Q: What is the target?

A: It is a tetracyclin repressor-like C-terminal domain-containing protein from Nitrospirota, possibly just one domain of it.

Q: And the site?

A: It is a mostly helical surface mixing hydrophobic and polar side chains, and the binder is an antibody Fv. All structures and outcomes are computed rather than measured, with each effect drawn from comparing modelled interfaces.

Q: The target sequence is: MADPQRRGCLIANTVMELSPHEKEIARTVSHALKMTEDTFFKVLTRAKQQGEIKKGQDPRALARFLTTMMQGTIVMIKAGASADLVNQTAETALSILD

The starting binder is: VH: QVQLVQSGAEVKKPGSSVKVSCKASGGLSSLDPISWVRQAPGQGLEWMGWIIELFDLENYAQKFQGRVIITADESSNTAYMELNSLKSEDTAVYYCAKNDFLKIFLSKGSTSLALDIWGQGTMVTVSS VL: DIVLTQTPLSLPVSLGDQASISCRSSQSLLLISGNNSLHWYLQKPGQSPKLLIYKASNRASGVPDRFSGSGSGTDFTLKISRVEAEDLGVYFCSQGVLFSPVTFGAGTKLELK

Co-folded model of the target and the binder:
């Protein structure tokens, strides 16, 4: 019985535990992860153009990092991590942009 | 530059539902948290919840869990709040509010949630 | 939930006065980053709330420098160095982080004597 707040955990589990008959699901999940990365990339590229992030930072690399960290955050939520732990972890991840 | 424009006032009967819309002029990013806050007449502010559309990730105040549904549609730049099983004590002005993910979060590397841009409010009156 | 206690609830002033509003939190609002998740809003009569101060001490865009915020942990203060007519209204403190409930103080009404 899936917890509604565990939708992102399903994505991560599906990618890690592939089977032959689930390759169509893996393709759908990979597309969703790429869309997330591209959304971060668009926003971070605009931020760099506006001087909101450091000149030497790579928006694509940052987008990949944030996408990965968001999936990990969702896994932690689904595993029952406290709001404090989740927020502290997210805050540490966001500090890399500073 | 971004403005939030909400749907008009509504009068509802107890037991019914209301769905308030909130349209963002200048665009609505699927990364931005969209919050709903209400204010009963002569009372303080009460946070109802938020959504981040990109992750289909929601957080609701315990008081409203099970009665409120917050949604967002980036293609129409519109967010919605639906409140079910209305009671007279739900009479209030309902506000949408948003953060700019980059301006608040990136400037000091924080999960802190300050409500930067507010809609004009929608009066919902629940009476028999 | 985190309870925010504002004092005073009503603050009568004359124009030109200095005003000071306190917000006390039931739990520390200091984050690992060193930021405090405490914010201040002004709601003028008939208007939506407007962000004044975020993360305890940062003025939002367009907010005059006569507004200042201070404090850390559980005790926070909003100061107005010289009250102007446009500053009248109700001031709310608020706390919030993404994965926890957001709460507001009860408000402080700044009004003319």
């Amino acid at each position: 019985m899936a917890d509604p707040q565990r939708r992102g955990c399903l994505i991560a589990n599906t990618v890690m535990e592939l089977s032959p008959h689930e390759k169509e699901i893996a393709r759908t999940v990979s597309h969703a992860l790429k869309m997330t990365e591209d959304t971060f990339f668009k926003v971070l590229t605009r931020a760099k153009q506006q001087g909101e992030i450091k000149k030497g930072q790579d928006p694509r690399a940052l987008a990949r990092f944030l996408t990965t960290m968001m999936q990990g955050t969702i896994v932690m939520i689904k595993a029952g991590a406290s709001a404090d732990l989740v927020n502290q972890t997210a805050e540490t991840a966001l500090s890399i942009l500073d | 530059q971004v403005q939030l424009v909400q749907s008009g006032a509504e009068v509802k009967k107890p037991g019914s539902s209301v769905k308030v819309s909130c349209k963002a002029s200048g665009g609505l990013s699927s990364l931005d948290p969209i919050s709903w806050v209400r204010q009963a007449p002569g009372q303080g502010l009460e946070w109802m919840g938020w959504i981040i559309e990109l992750f289909d990730l929601e957080n609701y105040a315990q008081k409203f869990q099970g009665r409120v549904i917050i949604t967002a549609d980036e293609s129409s730049n519109t967010a919605y709040m639906e409140l079910n099983s209305l009671k007279s004590e739900d009479t209030a002005v309902y506000y949408c509010a948003k953060n700019d993910f980059l301006k608040i979060f990136l400037s000091k590397g924080s999960t802190s949630l300050a409500l930067d841009i507010w809609g004009q409010g929608t009066m919902v009156t629940v009476s028999s | 939930d985190i309870v925010l206690t504002q004092t005073p609830l009503s603050l009568p002033v004359s124009l030109g006065d200095q005003a000071s509003i306190s917000c006390r939190s039931s739990q520390s609002l200091l984050l690992i980053s060193g930021n405090n998740s405490l914010h201040w809003y002004l709601q003028k009569p008939g208007q939506s709330p407007k962000l004044l101060i975020y993360k305890a001490s940062n003025r939002a865009s367009g907010v005059p420098d006569r507004f200042s915020g201070s404090g850390s942990g559980t005790d926070f203060t909003l100061k107005i160095s010289r009250v102007e007519a446009e500053d009248l209204g109700v001031y709310f403190c608020s706390q919030g982080v993404l994965f926890s409930p957001v709460t507001f103080g009860a408000g402080t009404k700044l009004e003319l004597k």

How are residues named?

A: Numbering runs sequentially along each chain. Binder residues are marked heavy or light, and all others belong to the target. Each candidate is compared with the parent sequence, the best design so far.

Q: Take heavy Gly109Ile with light Asn35Lys/Leu98Ser. The glycine in CDR-H3 grazes Glu91, Leu94 and Asp98, the leucine in CDR-L3 grazes Asn87, and the asparagine has no stable contact. Do they make the binder less effective?

A: Yes, it is predicted to be less effective, so the parent stays. Heavy Ile109 and light Lys35 find no stable partner, light Ser98 still skims Asn87, and heavy Leu54 loses Thr39. That lost packing may contribute, but no single mutation can be blamed.

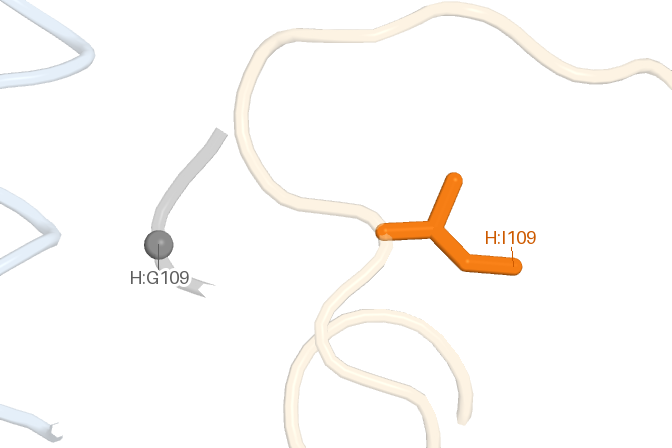
Heavy Gly109Ile, with the old binder laid onto the new pose; old side chains are gray, new ones orange and target residues blue, though none is near enough to draw here. Each close-up shows one of several predicted models, with close polar atoms joined by dashes; a bond that most other predictions lack is treated as absent in the text.

Q: Heavy Leu54 in CDR-H2 rests on Thr36 and Thr39, and heavy Leu102 in CDR-H3 on Val43. Which direction does binding move with heavy Leu54Met/Leu102Tyr?

A: Predicted binding stays flat, and the parent is kept. The methionine covers the same threonines, while the tyrosine keeps Val43 and adds Arg46. Both seem to preserve the existing hydrophobic fit.

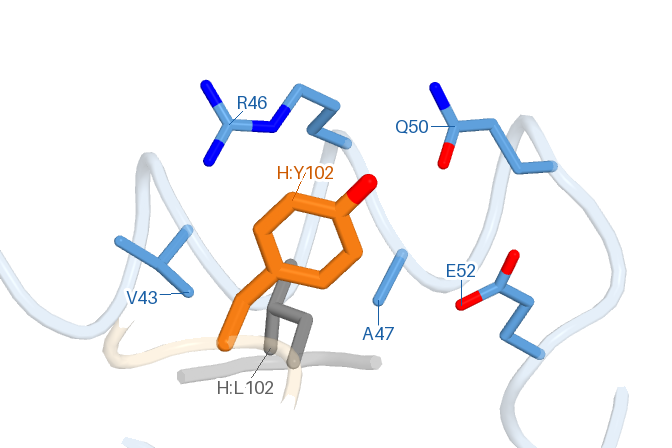
Heavy Leu102Tyr beside Val43, Arg46 and Ala47.

Q: Heavy Leu31 in CDR-H1 lies against Thr39 and Phe40. In CDR-L1, light Leu31 touches Glu91, while light Ile32 meets Gln88 and hydrogen-bonds to Glu91 through its backbone. Does heavy Leu31Asn with light Leu31Val/Ile32Leu tend to improve or spoil binding?

A: It tends to spoil predicted binding and is dropped. The light-chain contacts survive, but heavy Asn31 only brushes Thr39, and heavy Leu54 and Phe55 lose Thr39 and Phe40 respectively. A small polar group probably covers this greasy patch poorly, and new contacts with Asp98 and Asn87 do not compensate.

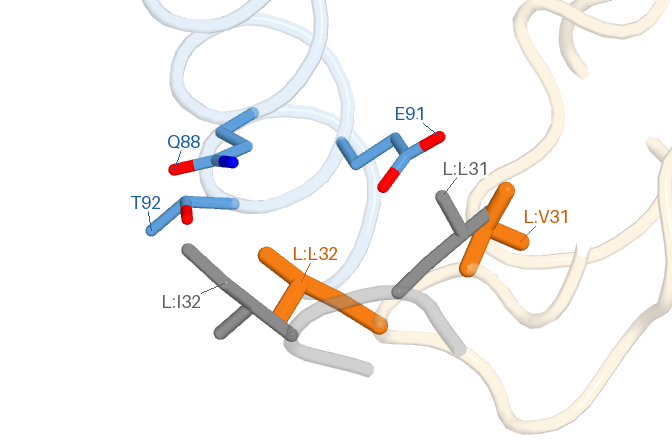
Light Leu31Val/Ile32Leu near Gln88, Glu91 and Thr92.

Q: Judge heavy Leu31His/Gly109Thr with light Leu31Arg, again replacing the residues on Thr39 and Phe40 and beside Glu91. Does binding drop?

A: No, it holds steady in the prediction, and the parent stands. Light Arg31 forms a salt bridge with Glu91, heavy His31 keeps only Thr39, and heavy Thr109 has no lasting contact. Packing on Ala90 and Gln88 also goes, so the losses may cancel the charge pairing.

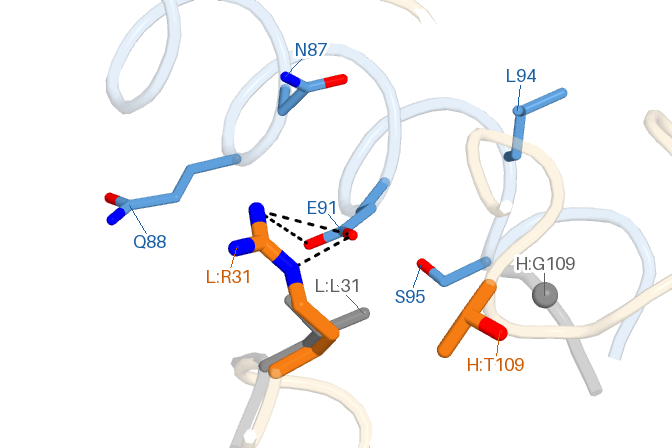
Heavy Gly109Thr and light Leu31Arg around Gln88, Glu91 and Leu94.

Q: In CDR-L3, light Phe99 sits against Thr73, Ile77, Val86 and Asn87, which its backbone also hydrogen-bonds. Light Ser100 bonds to Asn87 too, and light Leu98 grazes it. Any binding benefit from light Leu98Lys/Phe99Leu/Ser100Asp?

A: None. It is a large predicted liability and is discarded. The model cannot place this binder with confidence, so no new contacts can be described. Losing the ring while adding two charges plausibly unseats the loop.

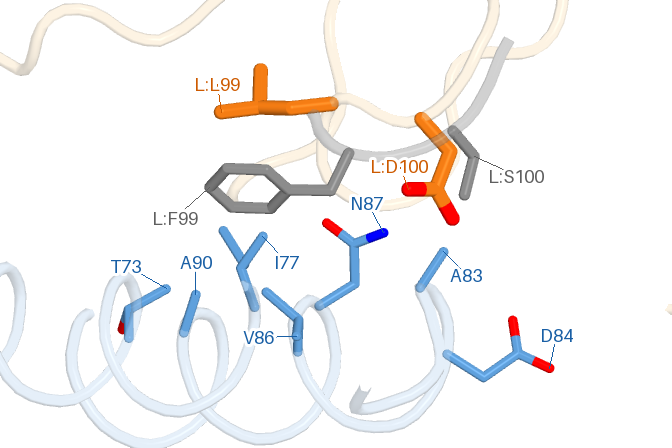
Light Phe99Leu/Ser100Asp laid onto the earlier pose, near Thr73, Ile77, Val86 and Asn87.

Q: Heavy Phe55 in CDR-H2 covers Thr36, Phe40 and Met70, heavy Asp56 has no stable contact, and heavy Phe101 in CDR-H3 touches Phe40. Does heavy Phe55Thr/Asp56Trp/Phe101Tyr make the binder less effective?

A: No, it is predicted to be equally effective, so nothing is adopted. The threonine retains only Met70, and neither new aromatic settles on the target. The contacts do not explain why this costs so little.

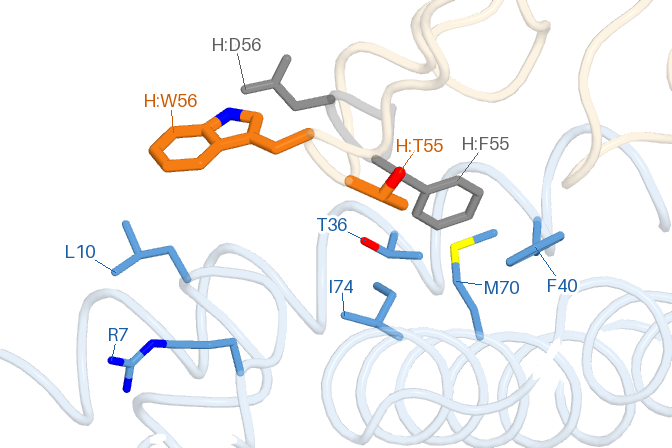
Heavy Phe55Thr/Asp56Trp near Thr36, Phe40, Met70 and Ile74.

Q: Light Ser33 in CDR-L1 hydrogen-bonds to Glu91 through both backbone and side chain. Light Leu98 skims Asn87, and heavy Ser107 has no steady partner. Which way does binding move with heavy Ser107Trp and light Ser33Gly/Leu98Val?

A: Downward in the prediction, leaving the parent in place. Both bonds disappear, the tryptophan finds no partner, and the valine still skims Asn87. Glycine lacks a hydroxyl and can loosen a loop, which may weaken the hold on Glu91, though its effect is not isolated.

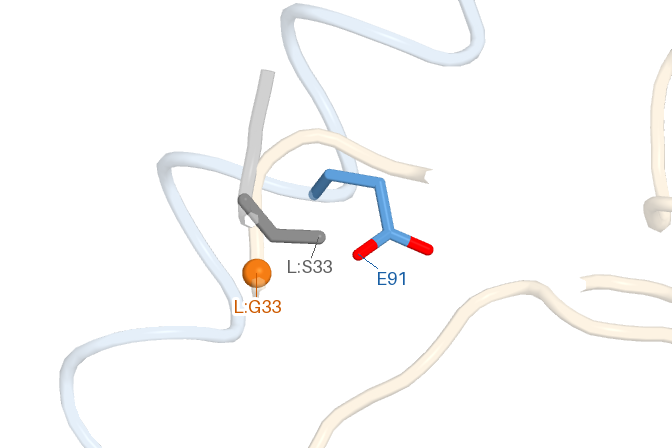
Light Ser33Gly beside Glu91.

Q: Does heavy Phe55Val/Gly109Tyr tend to improve or spoil binding? It replaces the ring on Thr36, Phe40 and Met70, and the glycine near Glu91, Leu94 and Asp98.

A: It seems to do neither in the model, and the parent remains. The valine touches Met70 and Ile74, while the tyrosine lies on Leu94 and Leu97 and bonds to the Glu52 backbone. These gains may offset the lost ring.

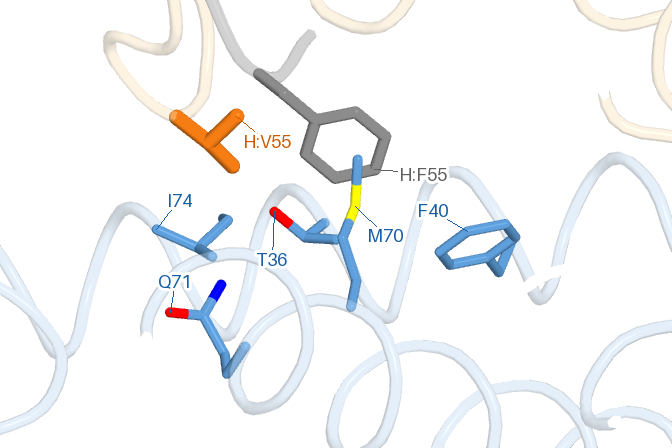
Heavy Phe55Val near Phe40, Met70 and Ile74.

Q: Heavy Thr111 in CDR-H3 rests on Ala90 and Glu91, and light Ile32 contacts Gln88 and Glu91. Judge heavy Thr111Val with light Ile32Leu: does binding drop?

A: No, predicted binding climbs, and this becomes the parent sequence. The valine adds Asn87 and the leucine keeps the old contacts. Heavy Gly109 gains a backbone bond to Asp98, while heavy Phe101 leaves Phe40. Trading a hydroxyl for a methyl may suit the nonpolar surface at Ala90, though the two mutations share the result.

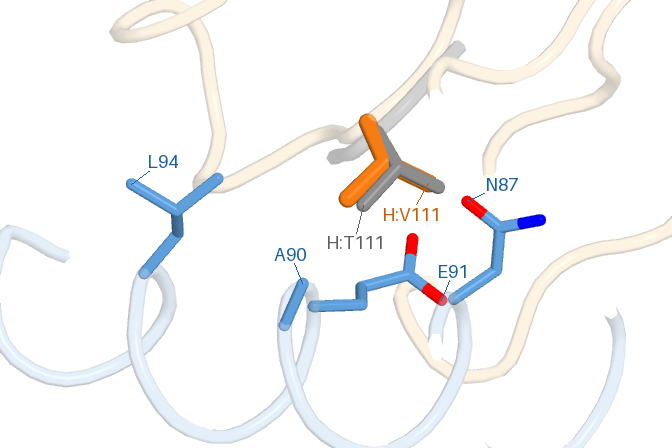
Heavy Thr111Val among Asn87, Ala90, Glu91 and Leu94.

Q: Light Val97 in CDR-L3 touches Asn87, and light Phe99 lies against Thr73, Ile77, Val86 and Asn87. Any benefit from light Val97Tyr/Phe99Gln?

A: None. Predicted binding falls steeply, so the parent is retained. The tyrosine still touches Asn87. The glutamine keeps the backbone bond and meets Ile77, Ala83 and Val86, but loses Thr73. A flexible amide is probably a poor substitute for a ring in this largely hydrophobic pocket.

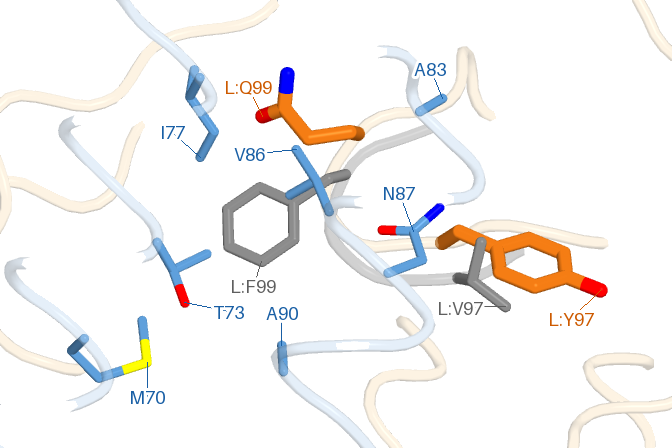
Light Val97Tyr/Phe99Gln near Thr73, Ile77, Val86 and Asn87.

Q: Heavy Phe55 now covers Thr36, Phe40, Met70 and Ile74, and light Leu98 grazes Asn87. Does heavy Phe55Tyr with light Leu98Asn make the binder less effective?

A: Yes, far less effective by prediction, and it is set aside. The pose shifts. The tyrosine hydrogen-bonds to Gly8, Thr36 and Gln71, and the asparagine's backbone to Asn87, but heavy Leu31 loses Phe40 and heavy Leu54 loses both threonines. The new bonds seem to come at the expense of hydrophobic packing, and either mutation could be responsible.

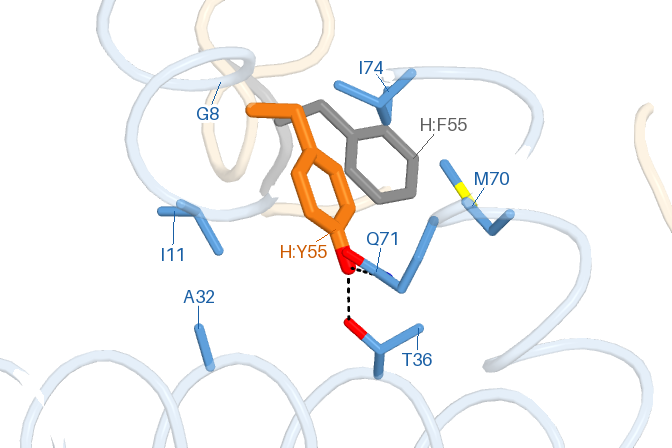
Heavy Phe55Tyr near Gly8, Thr36, Met70 and Gln71, with the old binder laid onto the new pose.

Q: Heavy Phe105 in CDR-H3 has no stable contact, light Leu31 touches Glu91, and light Leu32 contacts Gln88 and Glu91. Where does binding go with heavy Phe105Leu and light Leu31Tyr/Leu32Ser?

A: Nowhere in the prediction, so the parent carries on. Heavy Leu105 reaches Phe40, Leu66 and Leu97, light Tyr31 stays on Glu91, and light Ser32 adds a bond to it. Packing by light residue 32 on Gln88 and heavy Leu106 on Leu97 disappears, perhaps balancing the gains.

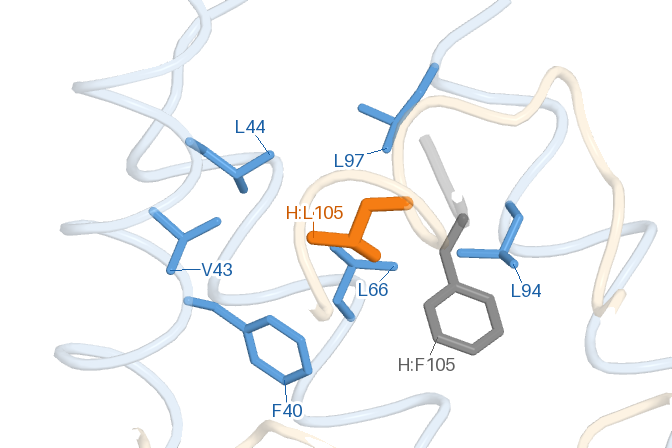
Heavy Phe105Leu among Phe40, Leu66, Leu94 and Leu97.

Q: Heavy Pro33 in CDR-H1 and heavy Phe105 lack stable contacts, while light Val97 touches Asn87. Does heavy Pro33Ile/Phe105Leu with light Val97Leu tend to improve or spoil binding?

A: It tends to improve predicted binding and becomes the parent. Heavy Leu105 meets Leu94, light Leu97 keeps Asn87, and heavy Ile33 stays off the target. Heavy Phe101 gains Met70 and heavy Leu102 gains Phe40 and Leu44, though contacts with Ala47, Gln88 and Leu97 are lost. CDR-H3 may sit better between the helices, but the credit cannot be divided.

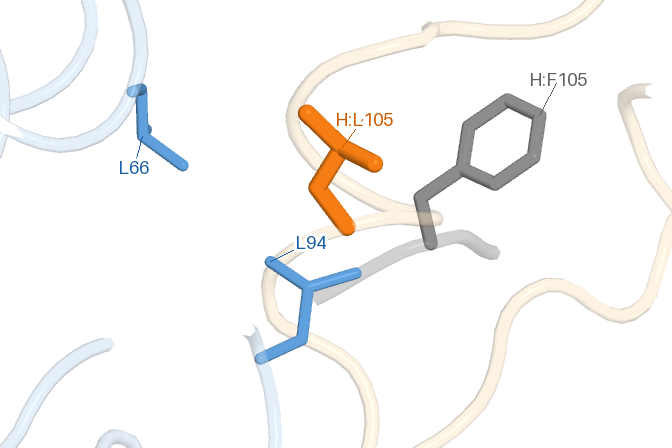
Heavy Phe105Leu near Leu66 and Leu94.

Q: Heavy Phe101 now touches Met70, heavy Val111 rests on Asn87, Ala90 and Glu91, and light Leu31 only brushes Glu91. Judge heavy Phe101Leu/Val111Leu with light Leu31Val: does binding drop?

A: No, it rises in the model, and all three mutations are carried forward. Heavy Leu111 trades Glu91 for Leu94, light Val31 settles on Glu91, and heavy Leu101 has no steady contact. Heavy Leu31, Leu57 and Leu105 gain Val43, Ile74 and Phe40 respectively, suggesting a closer hydrophobic fit overall.

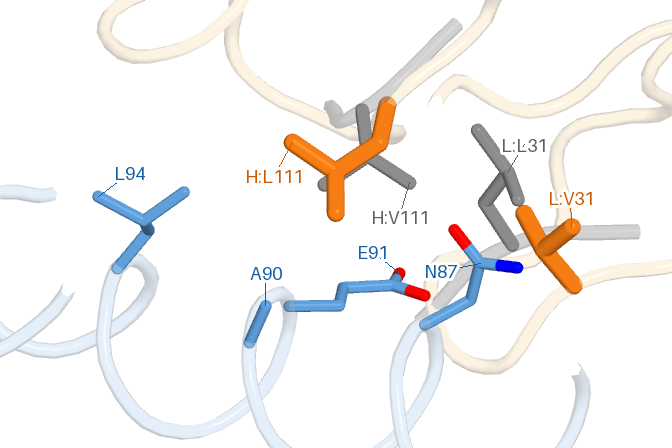
Heavy Val111Leu and light Leu31Val near Asn87, Ala90, Glu91 and Leu94.

Q: Heavy Leu31 spans Thr39, Phe40 and Val43, and heavy Leu57 in CDR-H2 touches Ile74. Any benefit from heavy Leu31Val/Leu57Ala?

A: None. It is a predicted liability, and the parent stays. The valine keeps only Phe40, the alanine still meets Ile74, and heavy Leu105 loses Phe40. The shorter side chains probably leave the surface less well filled.

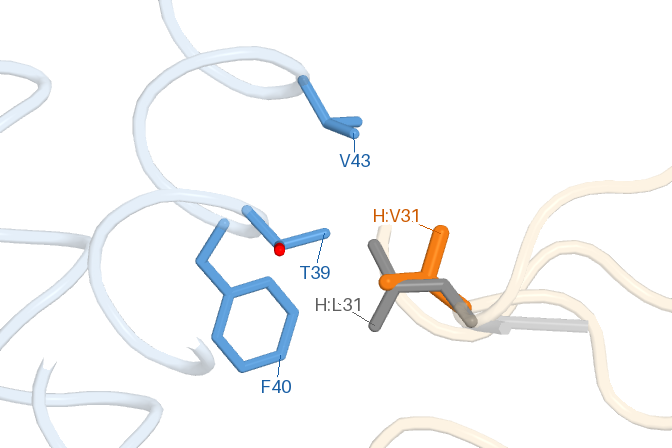
Heavy Leu31Val beside Thr39, Phe40 and Val43.

Q: Which design is best overall?

A: It carries heavy Pro33Ile/Phe101Leu/Phe105Leu/Thr111Leu and light Leu31Val/Ile32Leu/Val97Leu. It is predicted to bind far better than the start, with a confidently modelled interface.

Its sequence is: VH: QVQLVQSGAEVKKPGSSVKVSCKASGGLSSLDIISWVRQAPGQGLEWMGWIIELFDLENYAQKFQGRVIITADESSNTAYMELNSLKSEDTAVYYCAKNDLLKILLSKGSLSLALDIWGQGTMVTVSS VL: DIVLTQTPLSLPVSLGDQASISCRSSQSLLVLSGNNSLHWYLQKPGQSPKLLIYKASNRASGVPDRFSGSGSGTDFTLKISRVEAEDLGVYFCSQGLLFSPVTFGAGTKLELK

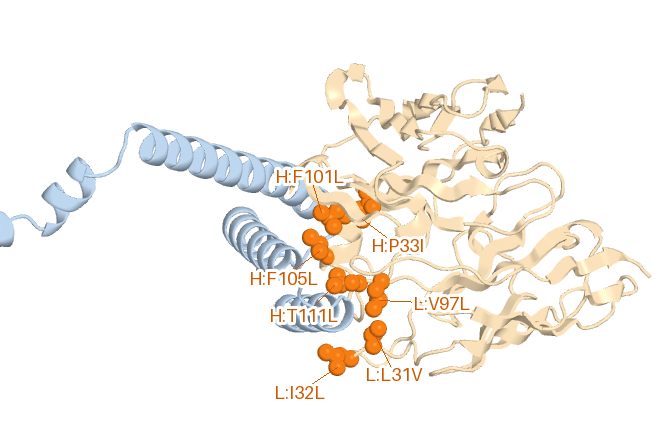
The final complex, with the target pale blue, the binder pale orange and side chains differing from the start as orange spheres.

Q: What does this target want from a binder?

A: The predictions favor broad aliphatic packing: leucines at heavy 31, 102 and 105 around Phe40, at heavy 54 on Thr36 and Thr39, and at heavy 111 against Ala90 and Leu94. They also favor the ring of light Phe99 against Met70, Thr73, Ile77 and Val86. Polar anchors complete the interface, with light Ser33 bonding to Glu91, and light Ser100 and the light Phe99 backbone to Asn87.

They disfavor replacing light Phe99, removing the light Ser33 hydroxyl, or putting asparagine or valine at heavy 31. Heavy Phe55 tolerates smaller residues, but tyrosine there accompanies a shifted pose. Every candidate altering light Leu98 also fares worse, despite its slight contact. Since mutations always come in groups, each of these preferences is an inference.